# Reshaping a minibinder for General stress protein 26

The target is General stress protein 26 from Cohnella: MSDLEKKLTETIGKYKFGAFATVHDGQPSLRYMRVFNDGLTILLATHRDTHKVDELKANPKASLLLGLEGRIWPGEIVEVQGEVAISTDEELKSEVWKGYFEKWLDGPQDPDYVILKLAPTLILYTEKDGEQQTWRPS

The starting binder has 72 residues: GELEVRIAPGMSVRTAQKLARAMDIADETGDDDRMVRLLDLADQALTDPGKIPELEAYIAEIIAEYEREQAQ

The binder's opening loop lies along a target strand at Tyr32, near the positive Arg31 and Lys52, and reaches a pocket lined by target Phe101 and Trp104. Binder helix 1 covers target Phe17 and Tyr32, flanked by charged residues, while helix 2 meets target Tyr100, Lys103 and Trp104.

All structures and outcomes here are computed predictions, untested by experiment. Each step makes replacements in the baseline, the best binder so far. Residues belong to the binder unless marked as the target's.

## Step 1

Problem: Asp40 forms a salt bridge with target Lys103, Asp43 grazes that lysine, and Arg21 has no lasting contact. What follows from Arg21 to Lys, Asp40 to His and Asp43 to Ala?

Solution: The variant scores far below the baseline. None of the new residues holds a contact. Removing negative charge near target Lys103 is a likely cause, though no replacement is tested alone.

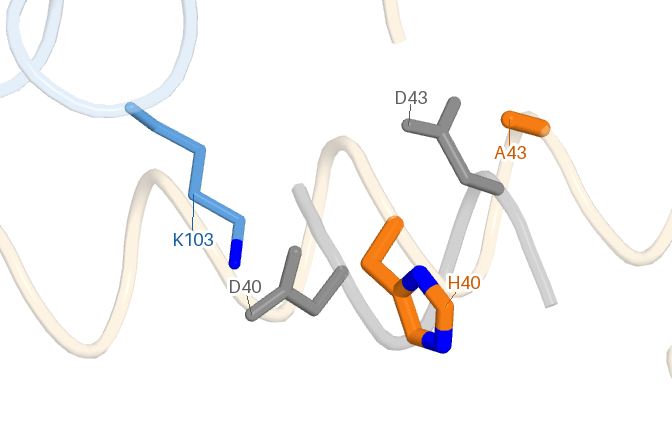
Asp40 to His and Asp43 to Ala beside target Lys103, with old side chains gray, new ones orange and target residues blue. Only one of the repeated predictions is pictured each time, with dashes for its possible hydrogen bonds; the description keeps to bonds found in a majority of the models.

## Step 2

Problem: Glu2 rests against target His47, Thr50 and Trp104, and Met35 against target Tyr100. How do Glu2 to Lys and Met35 to Ile fare?

Solution: Predicted binding is weaker. Both keep those partners, but position 2 trades its hydrogen bond to target Lys52 for one to the backbone of target Asp49, and Arg6 loses its bond to target Ser29. Either replacement could be responsible.

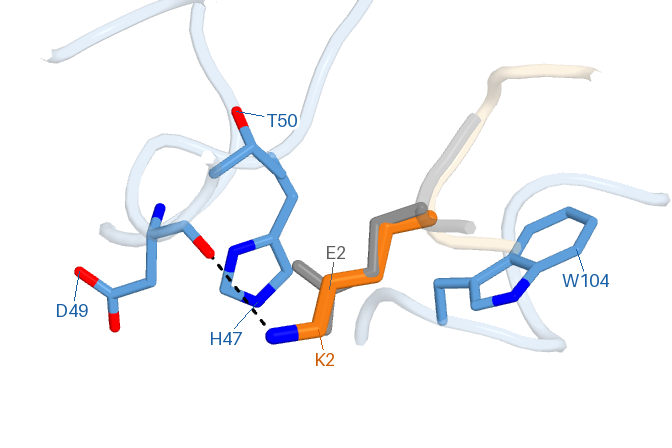
Glu2 to Lys with target His47, Asp49, Thr50 and Trp104.

## Step 3

Problem: What does Glu2 to Lys do alone, at the same spot beside target His47, Thr50 and Trp104?

Solution: It ranks about level with the baseline and is not kept. Lys2 again bonds to the backbone of target Asp49. Since the charge reversal is tolerated, Ile35 probably caused the previous loss, perhaps because its branched side chain fits less well than flexible methionine.

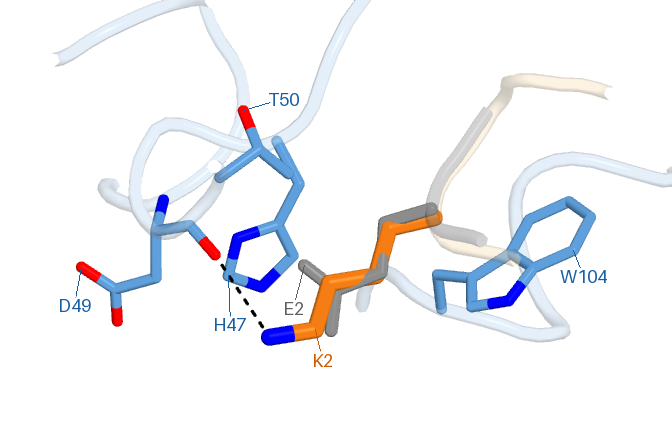
Glu2 to Lys beside target His47, Asp49, Thr50 and Trp104.

## Step 4

Problem: Asp27 forms salt bridges with target Arg34 and Lys98, while Asp43 just reaches target Lys103. What happens with Asp27 to Met and Asp43 to Tyr?

Solution: The design ranks far lower. It cannot be placed reliably on the target, so its new contacts are unknown. Methionine cannot form the salt bridges of Asp27, which plausibly matters, although the bulky tyrosine may contribute.

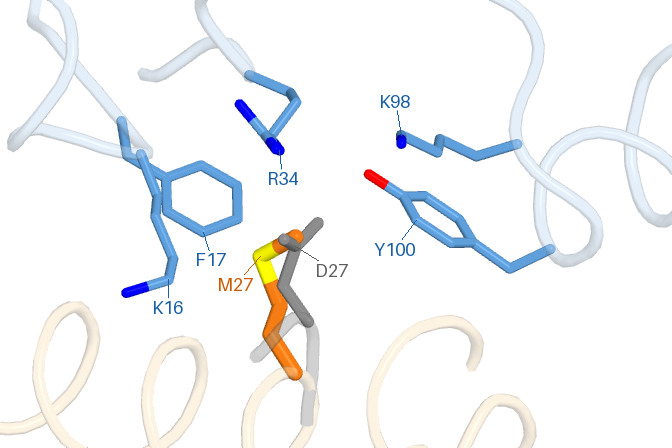
Asp27 to Met with target Lys16, Phe17, Arg34, Lys98 and Tyr100.

## Step 5

Problem: Besides its salt bridges, Asp27 touches target Lys16 and Phe17. How does Asp27 to Glu compare?

Solution: Predicted binding is essentially unchanged, and Asp27 stays. Glu27 keeps both bridges, leaves target Phe17 and hydrogen-bonds to target Tyr100. Charge seems to matter more than length in this positive patch.

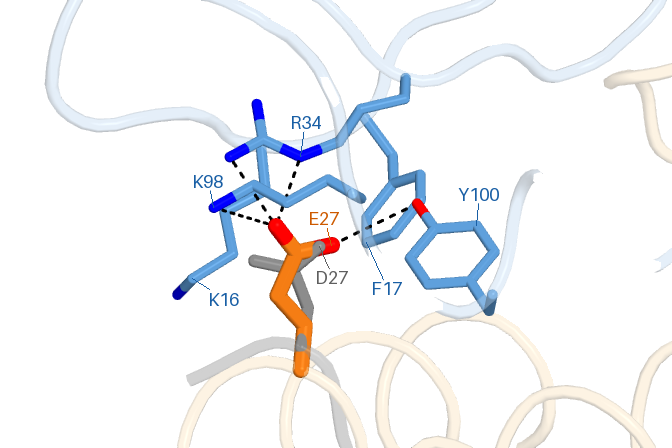
Asp27 to Glu among target Lys16, Phe17, Arg34, Lys98 and Tyr100.

## Step 6

Problem: Asp24, in helix 1, lies close to target Glu69. What is the effect of Asp24 to Ser?

Solution: The replacement is predicted to improve binding and enters the baseline. Ser24 settles against target Lys16, while Val5, Ile7 and Ala16 gain contacts with target Tyr32, though helix 2 loses some with target Tyr100. The small neutral side chain probably relieves repulsion between two acids.

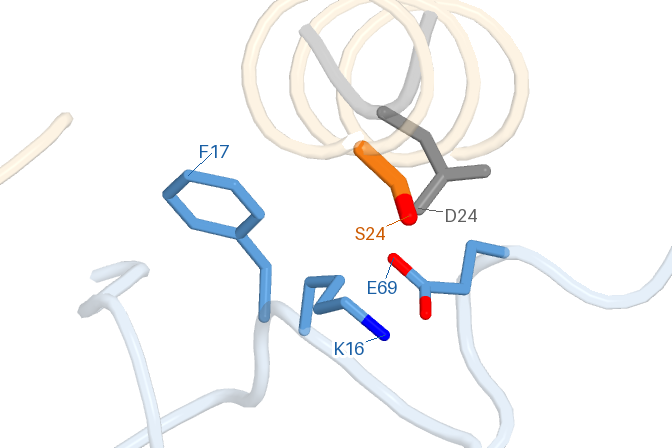
Asp24 to Ser with target Lys16, Phe17 and Glu69.

## Step 7

Problem: Loop residues Val5 and Ile7 both lean on target Tyr32, and Val5 also pairs with its backbone. Where do Val5 to Met and Ile7 to Val leave the design?

Solution: It scores below the baseline. The new residues keep those contacts, but Ala16 and Met23 lose theirs with target Tyr32. Reshaping the loop may disturb how helix 1 sits on the same tyrosine.

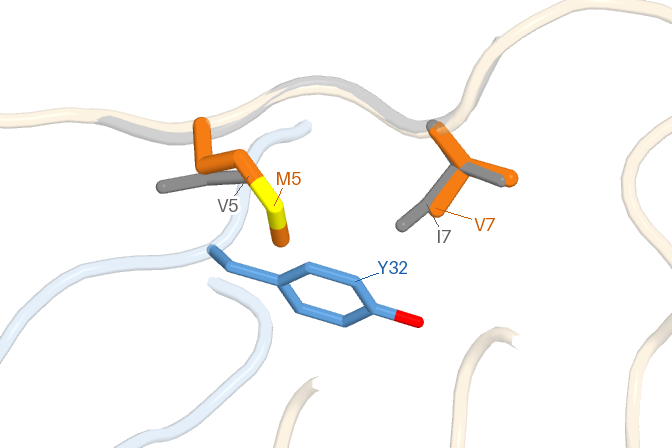
Val5 to Met and Ile7 to Val around target Tyr32.

## Step 8

Problem: Glu2 touches target His47, Thr50 and Trp104, Ala20 sits among target Tyr32, Leu68 and Glu69, and Val36 brushes target Tyr100. What comes of Glu2 to Ile, Ala20 to Tyr and Val36 to Thr?

Solution: Together they are predicted to impair binding. Ile2 and Thr36 preserve the old contacts, whereas Tyr20 retains only target Tyr32. A large ring may fit poorly in alanine's space, but its effect is not isolated.

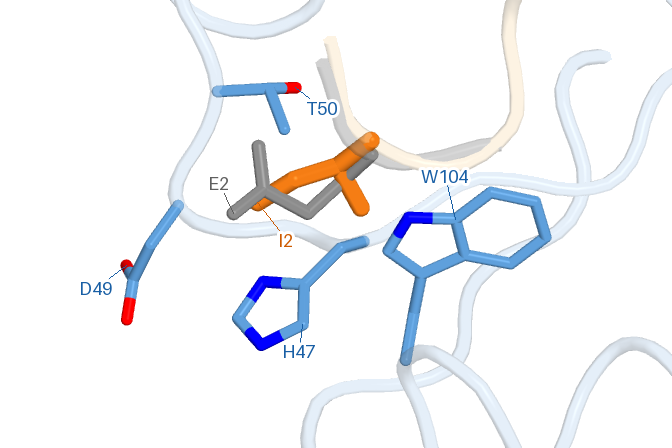
Glu2 to Ile with target His47, Asp49, Thr50 and Trp104.

## Step 9

Problem: Met23, in helix 1, lies against the rings of target Phe17 and Tyr32. How does Met23 to Tyr perform?

Solution: Predicted binding is much weaker. Tyr23 reaches only target Phe17, and the opening loop loses hydrogen bonds to target Ser29 and Trp104. Methionine can probably bend to fit both rings in a way that rigid tyrosine cannot.

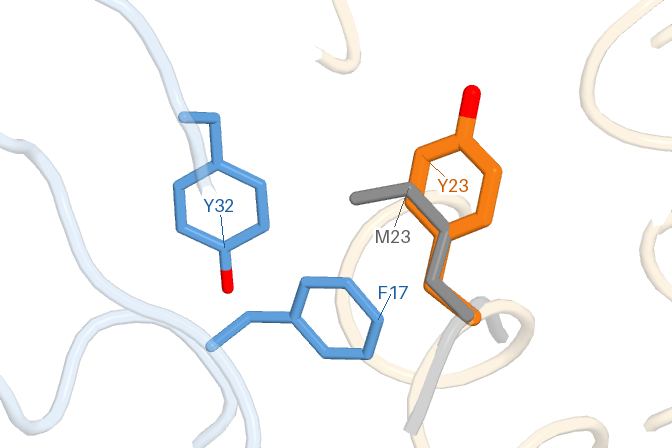
Met23 to Tyr beside target Phe17 and Tyr32.

## Step 10

Problem: Ala20 meets target Tyr32, Leu68 and Glu69. In helix 2, Asp32 bonds to the backbone of target Tyr100, and Leu39 touches target Lys103 and Trp104. What do Ala20 to Asp, Asp32 to Gly and Leu39 to Pro do?

Solution: The variant ranks lower. Asp20 hydrogen-bonds to target Tyr32, but Gly32 makes only glancing contact and Pro39 none that lasts. Glycine and proline may destabilize helix 2, and an acid near target Glu69 could add to the cost.

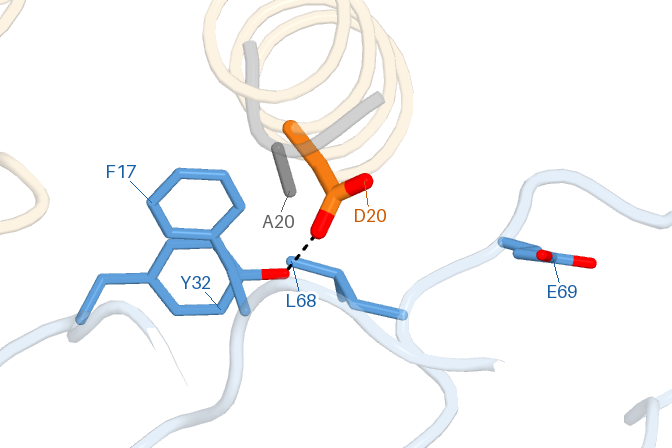
Ala20 to Asp with target Phe17, Tyr32, Leu68 and Glu69.

## Step 11

Problem: Glu4 forms salt bridges with target Arg31 and Lys52, while Arg6 and Asp32 hydrogen-bond to target Ser29 and Tyr100, respectively. What results from Glu4 to Gln, Arg6 to Ile and Asp32 to Gly?

Solution: This combination scores far below the baseline. Gln4 hydrogen-bonds to target Lys52 but forms neither bridge, Ile6 and Gly32 hardly reach the target, and Leu3 loses some pocket contacts. The loss of several polar anchors likely loosens the interface.

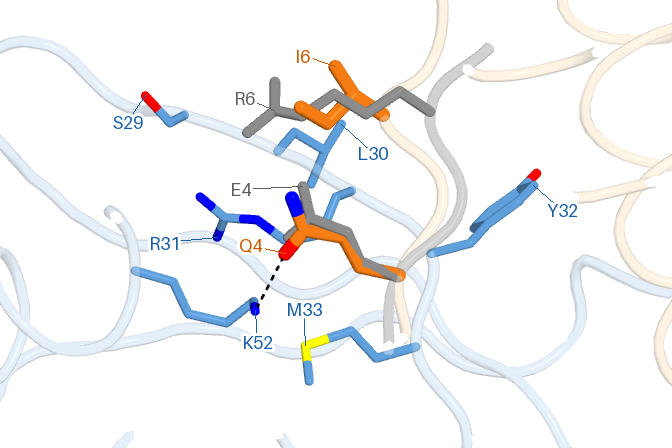
Glu4 to Gln and Arg6 to Ile near target Ser29, Leu30, Arg31 and Lys52.

## Step 12

Problem: Leu3 occupies the pocket at target Phe101 and Trp104, Val5 pairs with target Tyr32, and Glu67 in helix 3 skims target Arg71. How do Leu3 to Phe, Val5 to Leu and Glu67 to Arg fare?

Solution: They are predicted to impair binding. Phe3 and Leu5 keep the same partners, Arg67 has none, and Gly1, Arg6 and Ala16 lose hydrogen bonds to the target. The larger side chains may displace the loop.

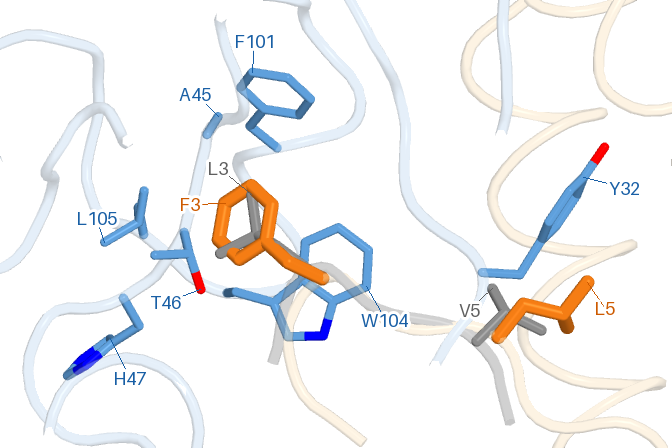
Leu3 to Phe and Val5 to Leu with target Tyr32, His47, Phe101 and Trp104.

## Step 13

Problem: Val5 and Ala20 both touch target Tyr32, Ala20 also meets target Leu68 and Glu69, and Glu61 in helix 3 is off the interface. What about Val5 to Ile, Ala20 to Leu and Glu61 to Lys?

Solution: The ranking hardly moves, so the baseline stands. Ile5 additionally reaches target Phe17, while Leu20 keeps target Tyr32 and Leu68. Added contacts may offset hydrogen bonds lost elsewhere.

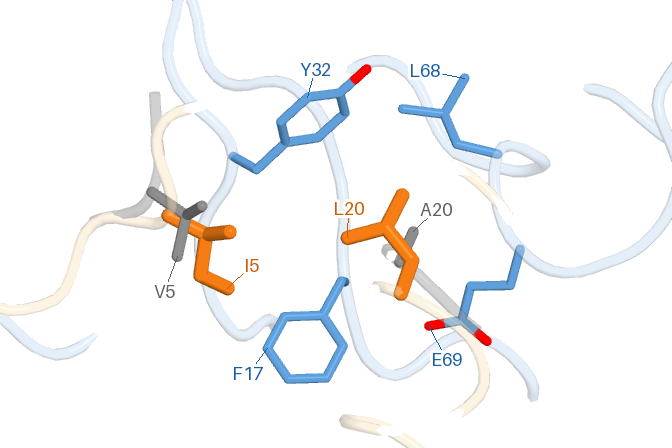
Ala20 to Leu and Val5 to Ile with target Phe17, Tyr32, Leu68 and Glu69.

## Step 14

Problem: Glu2 lies against target His47, Thr50 and Trp104, and Leu39 against target Lys103 and Trp104. What follows from Glu2 to Pro and Leu39 to Phe?

Solution: The design scores above the baseline, and both replacements are carried forward. Pro2 keeps the contacts of Glu2, while Phe39 meets target Tyr100 and Trp104. Proline may stiffen the loop and phenylalanine may suit its aromatic neighbors, but their contributions cannot be separated.

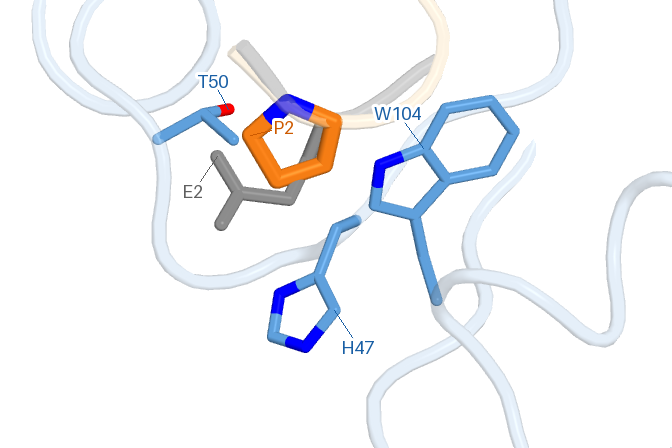
Glu2 to Pro with target His47, Thr50 and Trp104.

## Step 15

Problem: In helix 1, Gln17 lightly touches target Tyr32 and Leu68. Neither Lys18 nor Tyr58, in helix 3, has a regular partner. What do Gln17 to Leu, Lys18 to Gln and Tyr58 to Leu bring?

Solution: Predicted binding is stronger, and all three join the baseline. Leu17 nestles against target Leu68 and Gly70, pairing backbones with the glycine. Gln18 grazes that glycine, and Leu58 makes no contact. Arg21 now touches target Gly70 and is clear of target Arg71. Better hydrophobic packing and less repulsion could both contribute.

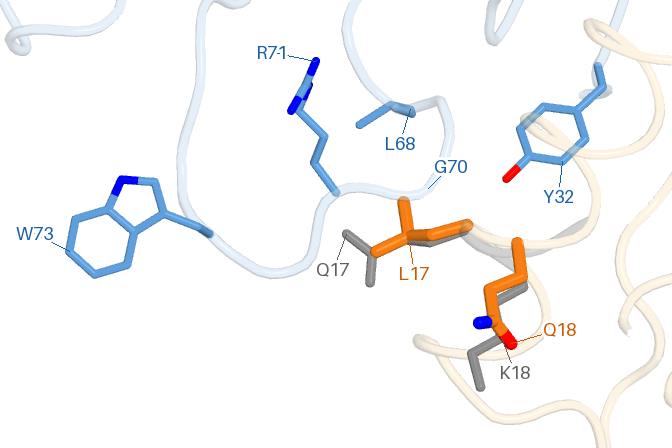
Gln17 to Leu and Lys18 to Gln near target Tyr32, Leu68, Gly70 and Arg71.

## Step 16

Problem: Val5 holds target Tyr32 through packing and a backbone hydrogen bond. What does Val5 to Met do alone?

Solution: The variant ranks lower. Met5 keeps the bond but loses the packing. Because methionine kept that packing in step 7, shape may be the fuller explanation: valine and isoleucine branch near the backbone, which favors an extended, strand-like chain.

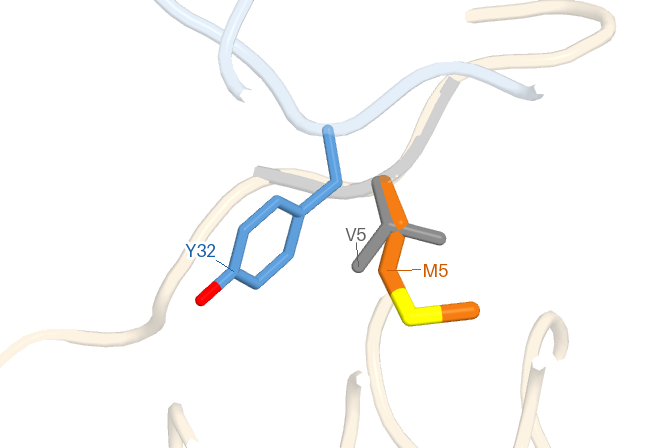
Val5 to Met beside target Tyr32.

## Step 17

Problem: Leu3 sits among target Thr46, Phe101 and Trp104, and Ile7 rests on target Tyr32. How do Leu3 to Lys and Ile7 to Leu compare?

Solution: The pair scores below the baseline. Lys3 stays in the pocket and bonds to the backbone of target Ala45, while Leu7 still touches target Tyr32. Burying a charge among aromatic rings probably costs more than the bond repays, though Leu7 may share the blame.

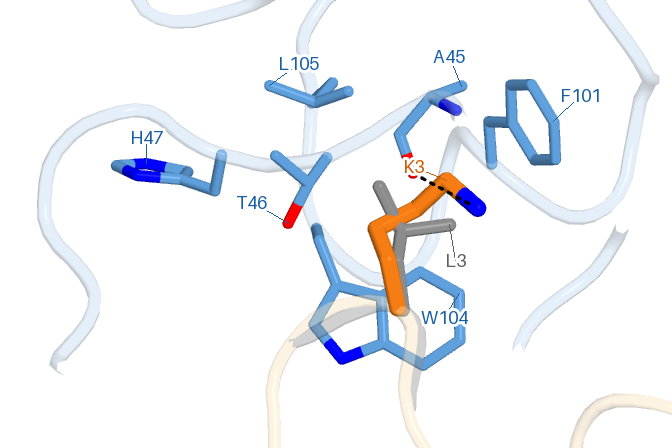
Leu3 to Lys with target Ala45, Thr46, Phe101 and Trp104.

## What this target wants from a binder

The best design comes from step 15 and ranks far higher than the start. It carries Glu2 to Pro, Gln17 to Leu, Lys18 to Gln, Asp24 to Ser, Leu39 to Phe and Tyr58 to Leu.

Its sequence is: GPLEVRIAPGMSVRTALQLARAMSIADETGDDDRMVRLFDLADQALTDPGKIPELEALIAEIIAEYEREQAQ

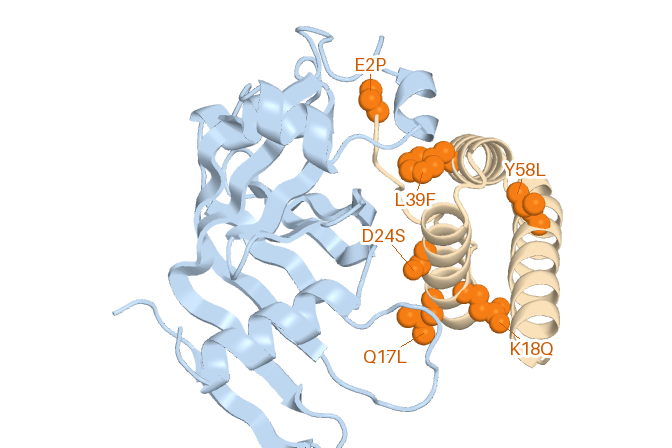
The final complex, with the target pale blue, the binder pale orange and side chains that differ from the start as orange spheres.

In the opening loop, the predictions favor leucine at position 3 for the aromatic pocket and valine, or perhaps isoleucine, at 5 against target Tyr32. Position 2 is more permissive. In the helices, they favor flexible methionine at 23 and probably 35, and a small neutral residue at 24 near target Glu69. Leu17 and Phe39 offer hydrophobic contact with target Leu68 and with target Tyr100 and Trp104, respectively, though neither is tested alone.

Acids appear best suited to positions that face positive charge: 4 opposite target Arg31 and Lys52, 27 opposite target Arg34 and Lys98, and 40 opposite target Lys103.

The predictions argue most directly against methionine at 5, tyrosine at 23 and aspartate at 24. Combined replacements also caution against removing the salt bridges, burying a charge at 3, or putting glycine or proline into helix 2.